Side-chain changes at the interface of an antibody Fv with MraZ

Target, the bacterial transcriptional regulator MraZ: MEDNAFTGAYSYNLDEKGRLMLPARLRVALSDTRLVLTCAIESCLWVFPRAQWDRFSSQISARASLFHAPSRAVLRRLIAPAQEVELDRAWRLFIPPSLREYAALEKDCLILGLSHCLEIWDRARYRAYLAESEADFRAGTETLQDLCL

Starting Fv: VH: EVQLQESGPSLVKPSQTLSLTCSVTGDSIATAEYSWIRKFPGNKLEYMGYIDYDGETGYHPSLKSRISITRDTSKNQYYLQLNSVTTEDTATYYCASLRQGVWGAGTTVTVSS VL: DIVLTQSPATLSVTPGDSVSLSCRASQSVDFVLHWYQQKSHESPRLLIKYISNRASGIPSRFSGSGSGTDFTLSINSVETEDFGMYFCQQSSEETDTFGGGTKLEIK

Modelled complex:
């Protein structure tokens, strides 16, 4: 029922109220108008449908111990900042100020469909990330050598 | 869990203003859209309008000249005002978060002299 | 306005029957389409949200499907507590609309 995959890269401007339009192609992959936004591992945001969030957060919570410093670091970065936001009638997603600050979002933003979630990047920072992550890309492709095309 | 409860008069005289309050618990009205709906005798539902998370409103065209939806975020309440009522406005009035599918219990308002 | 047309207007069945209720939109609807059950003098009870997602506590005999302009609520093996009114509802940029309802009654 929720196996629709997000794909694509979309350029949108953050408006003066801190909102981004959700692309029409990504709307058809949604099963709910309420989404969960949180900090990602990189300096960007993750956006989850509710079902994906529940799976992700349950797995993290089941493995984390409040008495273990690395576990607390993960909880504070990925779980604690999470906020549920409802898409409005114009299909805009409000980005809370604390999350905008974390990802350093400016006017030009990029929304990426990454199968089970979305990412929101500042456009300039995403381009810098691509330039700096070439080695990570090459290393990652080595694990994909047995793909059938 | 979001809960909604309507309050206000059950009887209003023709030509007066109908005023209703919706009290919301379990969610902030500043984070989502909330609506007013009414159900006429005969089971016909009519969408009346909404107030969004930033206070913007939208109204059904047939009511636009006499409806007002407002809110008080500090009380987590939103309000319906319907001016110049007639007996055709007799209905059960509901507040709701329709995008979440959550409704209040409803309050029946009779317009009668 | 997007008009939602529900059919049939009344459906008379025996407990144990399986039924399908239709909701057709005058133009394409995004995924904000919900189904409600309403019994006499009660508020609508959410059954199915976003076309096909059962609401919490709703029995698995209820299911929803459809896309575009055609939507269906299915009840597999109707039980006596299922009798009542069923409404579909959509949200659009300008307004929300409701179908006229289908009355499910005992034969």
């Amino acid at each position: 029922m929720e196996d629709n995959a997000f794909t694509g890269a979309y350029s949108y401007n953050l408006d003066e109220k801190g909102r981004l339009m959700l692309p029409a192609r990504l709307r058809v992959a949604l099963s709910d108008t309420r989404l969960v936004l949180t900090c990602a591992i990189e300096s960007c945001l993750w956006v989850f449908p509710r079902a994906q969030w529940d799976r992700f957060s349950s797995q993290i919570s089941a493995r984390a111990s409040l008495f273990h410093a690395p576990s607390r670091a993960v909880l504070r970065r990925l779980i604690a900042p999470a906020q549920e936001v409802e898409l409005d009638r114009a299909w805009r997603l409000f980005i809370p100020p604390s999350l905008r600050e974390y990802a350093a979002l400016e006017k030009d933003c990029l929304i990426l469909g990454l199968s089970h979630c979305l990412e929101i990047w500042d456009r300039a920072r995403y381009r810098a990330y691509l330039a700096e992550s070439e080695a990570d890309f090459r290393a990652g492709t080595e694990t994909l050598q047995d793909l059938c095309l | 869990e979001v809960q909604l409860q309507e309050s206000g008069p059950s009887l209003v005289k023709p030509s007066q203003t109908l005023s209703l309050t919706c009290s919301v618990t379990g969610d902030s009205i500043a984070t989502a859209e909330y609506s007013w709906i009414r159900k006429f005798p005969g089971n016909k539902l009519e969408y009346m309008g909404y107030i969004d998370y930033d206070g913007e409103t939208g109204y059904h065209p047939s009511l636009k000249s006499r409806i007002s939806i407002t809110r008080d975020t500090s009380k987590n309440q939103y309000y319906l005002q319907l001016n110049s009522v007639t007996t055709e406005d007799t209905a059960t009035y509901y507040c709701a978060s329709l995008r979440q599918g959550v409704w209040g219990a409803g309050t029946t308002v009779t317009v009668s002299s | 306005d997007i008009v939602l047309t529900q059919s049939p207007a009344t459906l008379s069945v025996t407990p144990g029957d399986s039924v399908s209720l239709s909701c057709r939109a005058s133009q394409s609807v995004d995924f904000v389409l919900h189904w409600y059950q309403q019994k006499s003098h009660e508020s609508p009870r959410l059954l199915i949200k976003y076309i096909s997602n059962r609401a919490s506590g709703i029995p698995s005999r209820f299911s929803g499907s459809g896309s575009g302009t055609d939507f269906t609520l299915s009840i597999n093996s109707v039980e006596t507590e299922d009798f009542g009114m069923y409404f579909c509802q959509q949200s659009s940029e300008e307004t929300d609309t409701f179908g006229g309802g289908t009355k499910l009654e005992i034969k």

HC and LC mark the antibody's heavy and light chains, each numbered sequentially. The site centers on target E86, in a strand, and the loop running on through R89 to W91, with K17 and R34 on the flanks. Target R89 forms salt bridges with HC E33 and LC D96, while target R34 pairs with HC D27. All structures and binding effects described here are computed, and none has been measured. Each mutant is compared with the template, the best design up to that point.

(1) HC R99K comes out behind in the prediction. In CDR-H3, R99 forms a salt bridge with target E86 and a hydrogen bond to the backbone of target L87. The mutant cannot be placed reliably, so lysine may be unable to maintain both in this template.

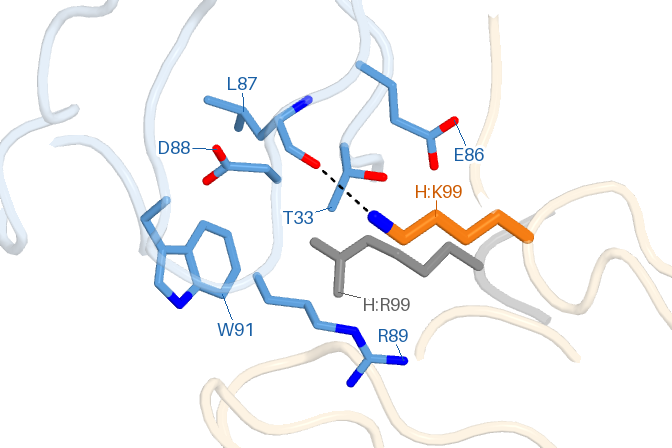
HC R99K near target E86, L87 and R89, with the old side chain in gray, the new one in orange and target residues in blue. Each close-up shows one of several predicted models, with close polar atoms joined by dashes; the description keeps to bonds found in a majority of the models.

(2) HC D52H ranks worse. This CDR-H2 aspartate only grazes target D88, and the mutant yields no dependable model. So slight a contact does not explain the loss.

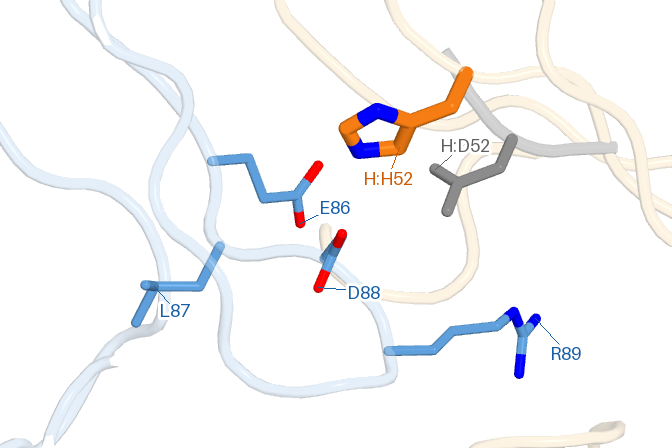
HC D52H with target E86, D88 and R89.

(3) HC Y50E is predicted to destabilize the complex. The CDR-H2 tyrosine lies against target R89, and the glutamate's position is uncertain. Two antibody carboxylates already pair with that arginine, so another may concentrate too much negative charge.

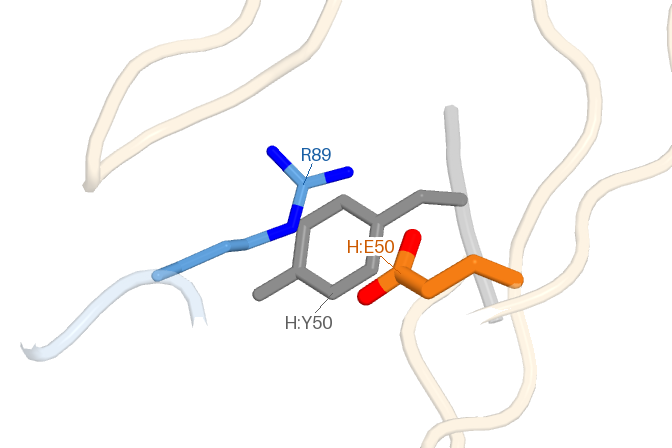
HC Y50E beside target R89.

(4) For HC A32Y, the predicted effect is negative. The CDR-H1 alanine rests on target E86, and no reliable arrangement emerges with tyrosine. There is probably too little room for a ring.

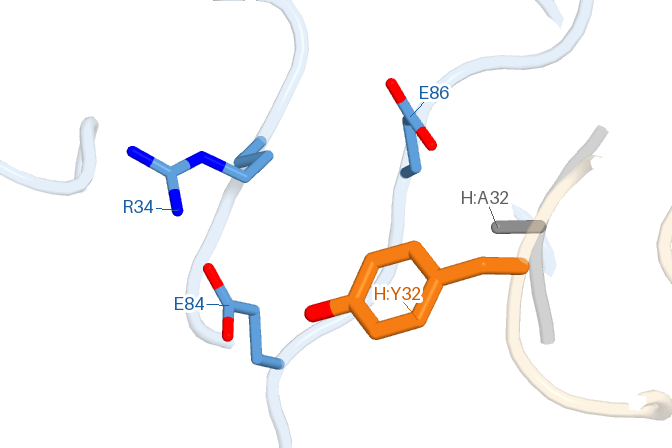
HC A32Y with target R34, E84 and E86.

(5) LC E93V leaves the ranking about level. The CDR-L3 glutamate lies against target R89 without a salt bridge, whereas valine hardly reaches it. HC R99 also ends up near the like charge of target R89. The glutamate appears to contribute little, and the template stays.

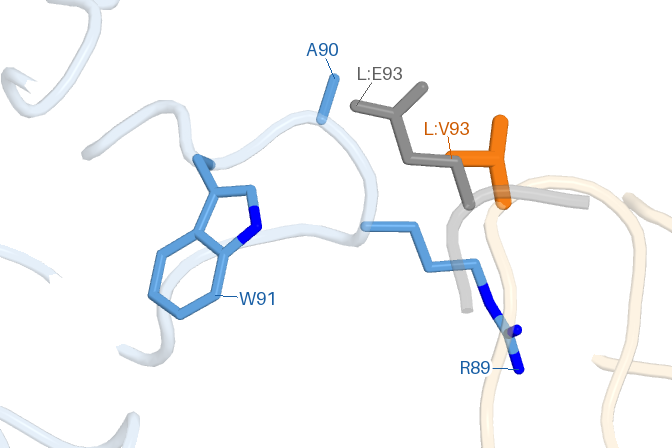
LC E93V with target R89, A90 and W91.

(6) LC S92T ranks worse, and its binding geometry is unresolved. This CDR-L3 serine bonds to target R89 through its backbone, which threonine could also do. The contacts give no explanation, although a β-branched side chain might distort the loop.

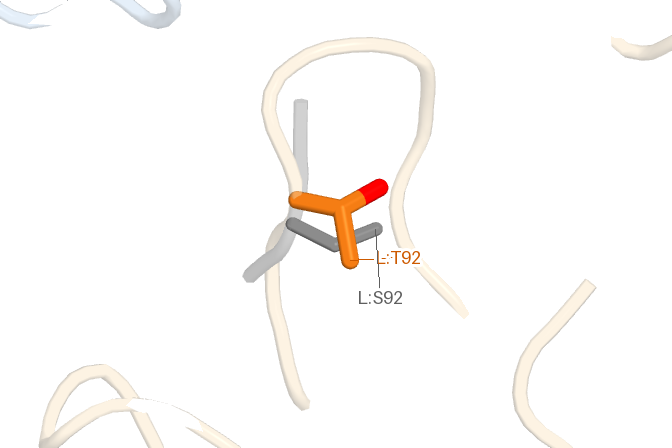
LC S92T, with no target residue near enough to be drawn.

(7) HC A32G comes out ahead in the prediction and becomes the template. Alanine presses on target E86, while glycine only brushes target E86 and R34. HC T31 now lies against target R34, and LC F31 trades target T33 for R27. HC R99 loses its salt bridge to target E86 and sits near target R89. Removing the methyl group may let CDR-H1 settle well enough to outweigh these electrostatic costs.

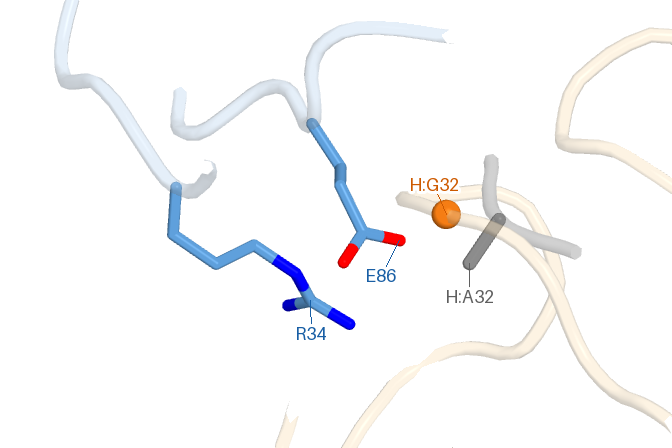
HC A32G with target R34 and E86.

(8) HC Y50N makes little predicted difference and is not kept. Asparagine gives up most of the ring's contact with target R89. HC R99 loses both its bond to target L87 and its closeness to R89, and CDR-L1 shifts its contacts. These effects may cancel, and the ring itself seems dispensable.

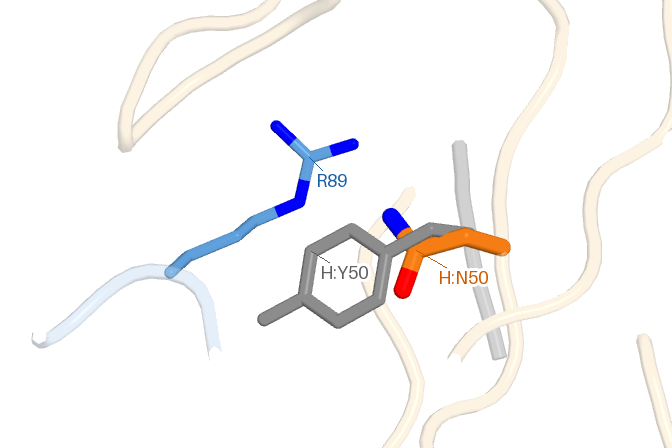
HC Y50N beside target R89.

(9) HC R99K + LC S92N is predicted to stabilize the complex, and both changes enter the template. K99 retains the contact with target E86 and the bond to the target L87 backbone, without the arginine's close approach to target R89. N92 keeps the backbone bond to target R89. Reduced repulsion is plausible, but neither change can be credited separately. R99K alone ranked worse when HC A32 was present and R99 still had a salt bridge to lose, so context may matter.

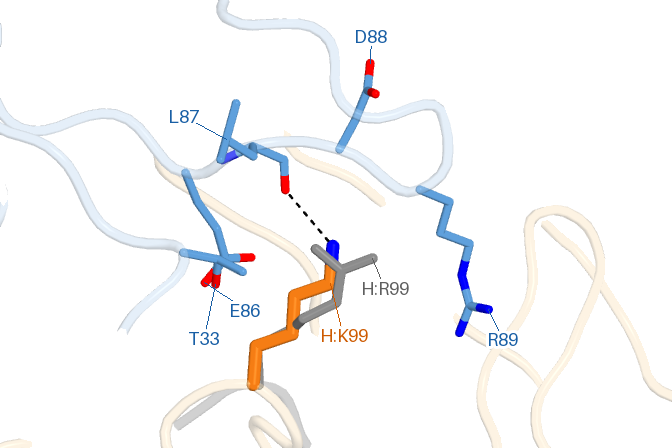
HC R99K with target E86, L87 and R89.

(10) HC T31I ranks better and is carried forward. In CDR-H1, threonine touches target R34 and makes a backbone hydrogen bond with target E86. Isoleucine loses that bond but spans target R34, E84 and V85, while HC Y53 lets go of target D88. The larger aliphatic group probably fits well over the nonpolar parts of these strand residues.

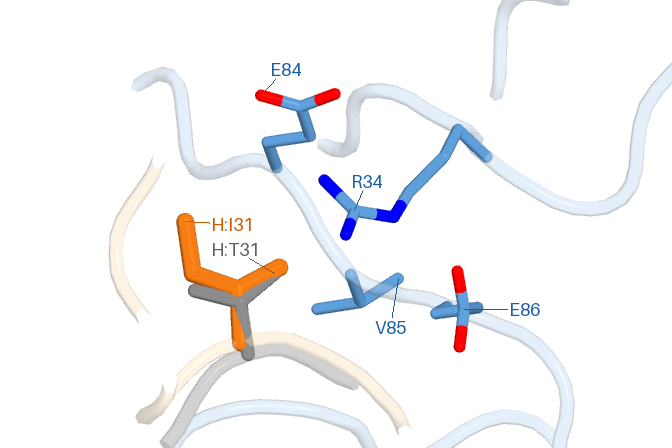
HC T31I with target R34, E84, V85 and E86.

(11) HC I31Y falls far behind in the prediction. Tyrosine keeps target V85, exchanges target R34 and E84 for Q83, F94 and P96, and restores the backbone bond to target E86. HC Y53 regains target D88. The new contacts do not compensate, which suggests that the ring fits poorly where isoleucine sits.

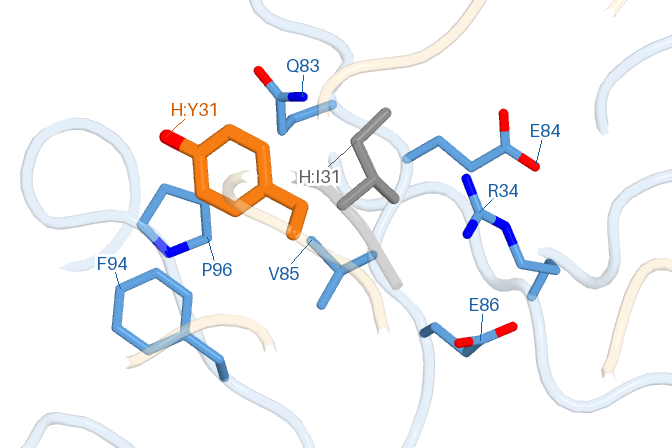
HC I31Y with target R34, Q83, E84, V85, F94 and P96.

(12) The predicted effect of HC G32K is strongly negative. Where glycine makes almost no contact, lysine forms a salt bridge with target E84 and lies against target E86. However, HC D27 and I31 both lose target R34. As with tyrosine here, bulk seems to disturb CDR-H1, and the added charge may also repel that arginine.

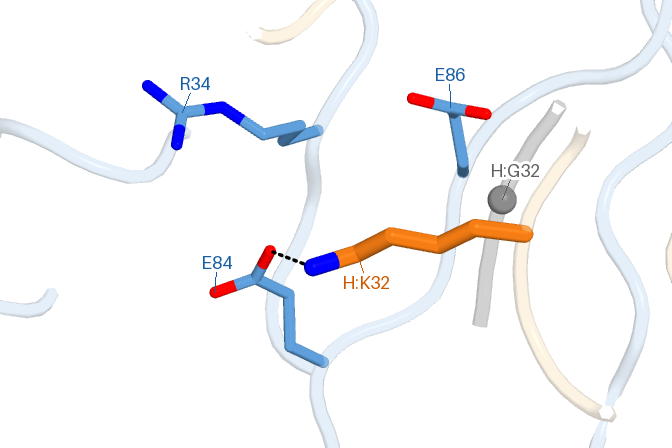
HC G32K with target R34, E84 and E86.

(13) HC G32M + HC Y53F ranks much worse and produces no trustworthy model. Methionine adds bulk beside target R34 and E86, and phenylalanine removes the hydroxyl from a CDR-H2 ring resting on target F94. Earlier results at HC 32 point to methionine, but the two effects cannot be separated.

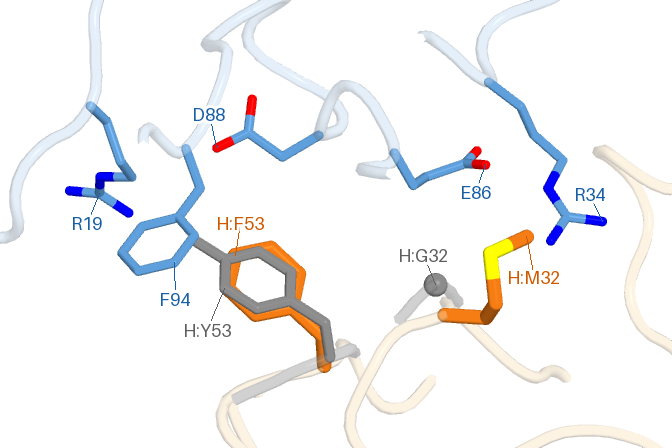
HC G32M + HC Y53F with target R34, E86, D88 and F94.

(14) HC Y50V + HC Y53Q is predicted to destabilize the complex greatly. Valine scarcely reaches target R89, and glutamine replaces the ring contact at target F94 with a bond to the target E86 backbone. HC D54 gains a salt bridge with target R19. Since HC Y50N was tolerated, the lost F94 contact is a reasonable suspect, though valine may also contribute.

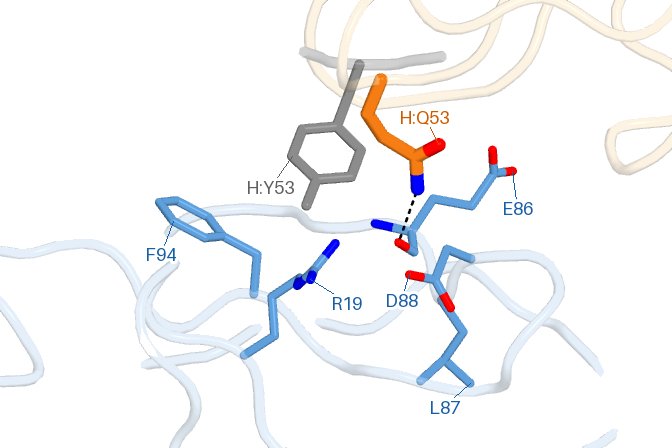
HC Y53Q with target R19, E86 and F94.

(15) LC Y50R + LC N92E comes out far behind in the prediction. In CDR-L2, tyrosine lies against target W91, whereas arginine bonds to the backbones of target L30 and S31. E92 keeps the backbone bond to target R89, but LC S91 loses its own bond to R89 and LC E93 leaves target A90. Lost aromatic contact, a disturbed CDR-L3, or both could be responsible.

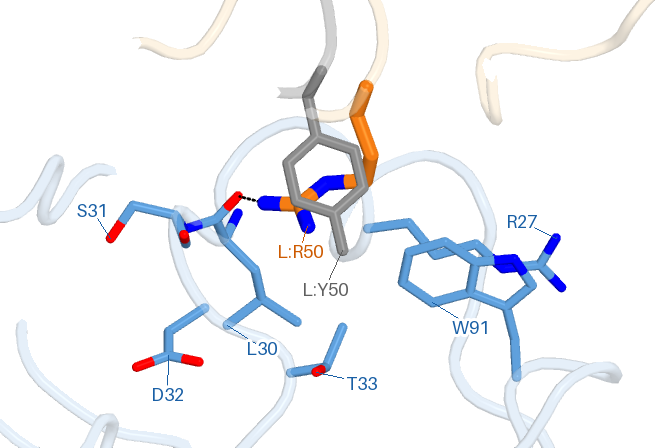
LC Y50R with target L30, S31 and W91.

(16) HC E33G ranks far worse. Glycine preserves the CDR-H1 backbone bond to target E86 but removes the salt bridge to target R89. LC S91 also loses its bond to that arginine, while LC E93 gains one through its backbone. The carboxylate probably holds target R89 in position for its other partners.

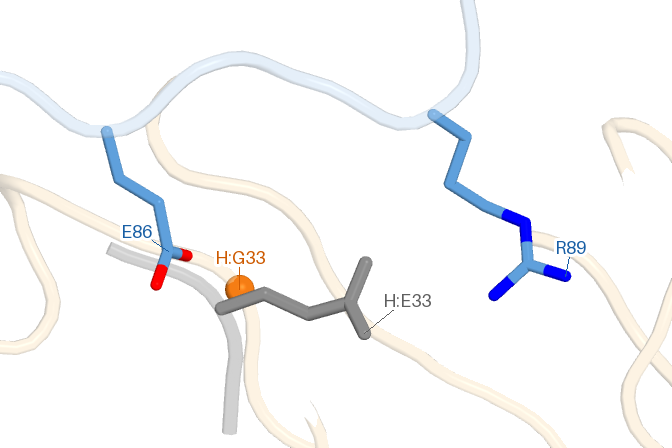
HC E33G with target E86 and R89.

The best design is mutant 10, which carries HC T31I + HC A32G + HC R99K + LC S92N. It ranks far better than the starting Fv, and its interface is predicted with confidence.

Final Fv: VH: EVQLQESGPSLVKPSQTLSLTCSVTGDSIAIGEYSWIRKFPGNKLEYMGYIDYDGETGYHPSLKSRISITRDTSKNQYYLQLNSVTTEDTATYYCASLKQGVWGAGTTVTVSS VL: DIVLTQSPATLSVTPGDSVSLSCRASQSVDFVLHWYQQKSHESPRLLIKYISNRASGIPSRFSGSGSGTDFTLSINSVETEDFGMYFCQQSNEETDTFGGGTKLEIK

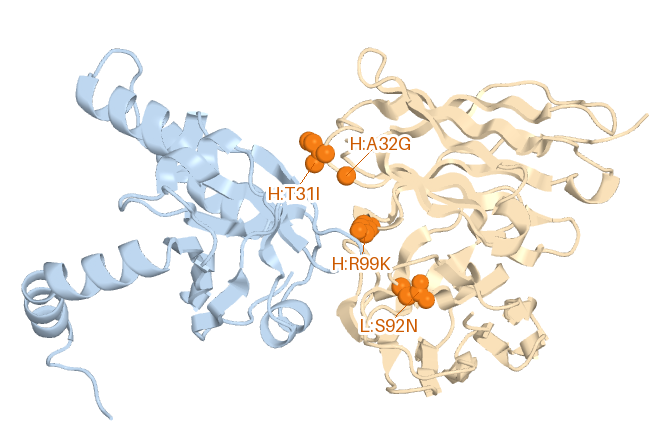
The final complex, with MraZ in pale blue, the Fv in pale orange and the side chains that differ from the start as orange spheres.

The predictions favor a binder that surrounds target R89 with acidic and hydrogen-bonding groups. HC E33 has the clearest support, and HC Y47, LC S91 and LC D96 complete the modelled network. Along the target strands, they favor an aliphatic isoleucine at HC 31 over R34, E84 and V85, followed by glycine at HC 32, with HC D27 paired to target R34. Lysine at HC 99 suits target E86 and L87, on evidence that also includes HC G32 and LC N92. Aromatic rings at HC 53 and LC 50, against target F94 and W91 respectively, appear worth keeping, though each was changed only in a double mutant.

HC 50 tolerates asparagine and LC 93 tolerates valine. The predictions disfavor bulk at HC 32, tyrosine at HC 31, glutamate at HC 50, histidine at HC 52 and threonine at LC 92, as well as new polar contacts gained at the expense of those around target R34 and R89.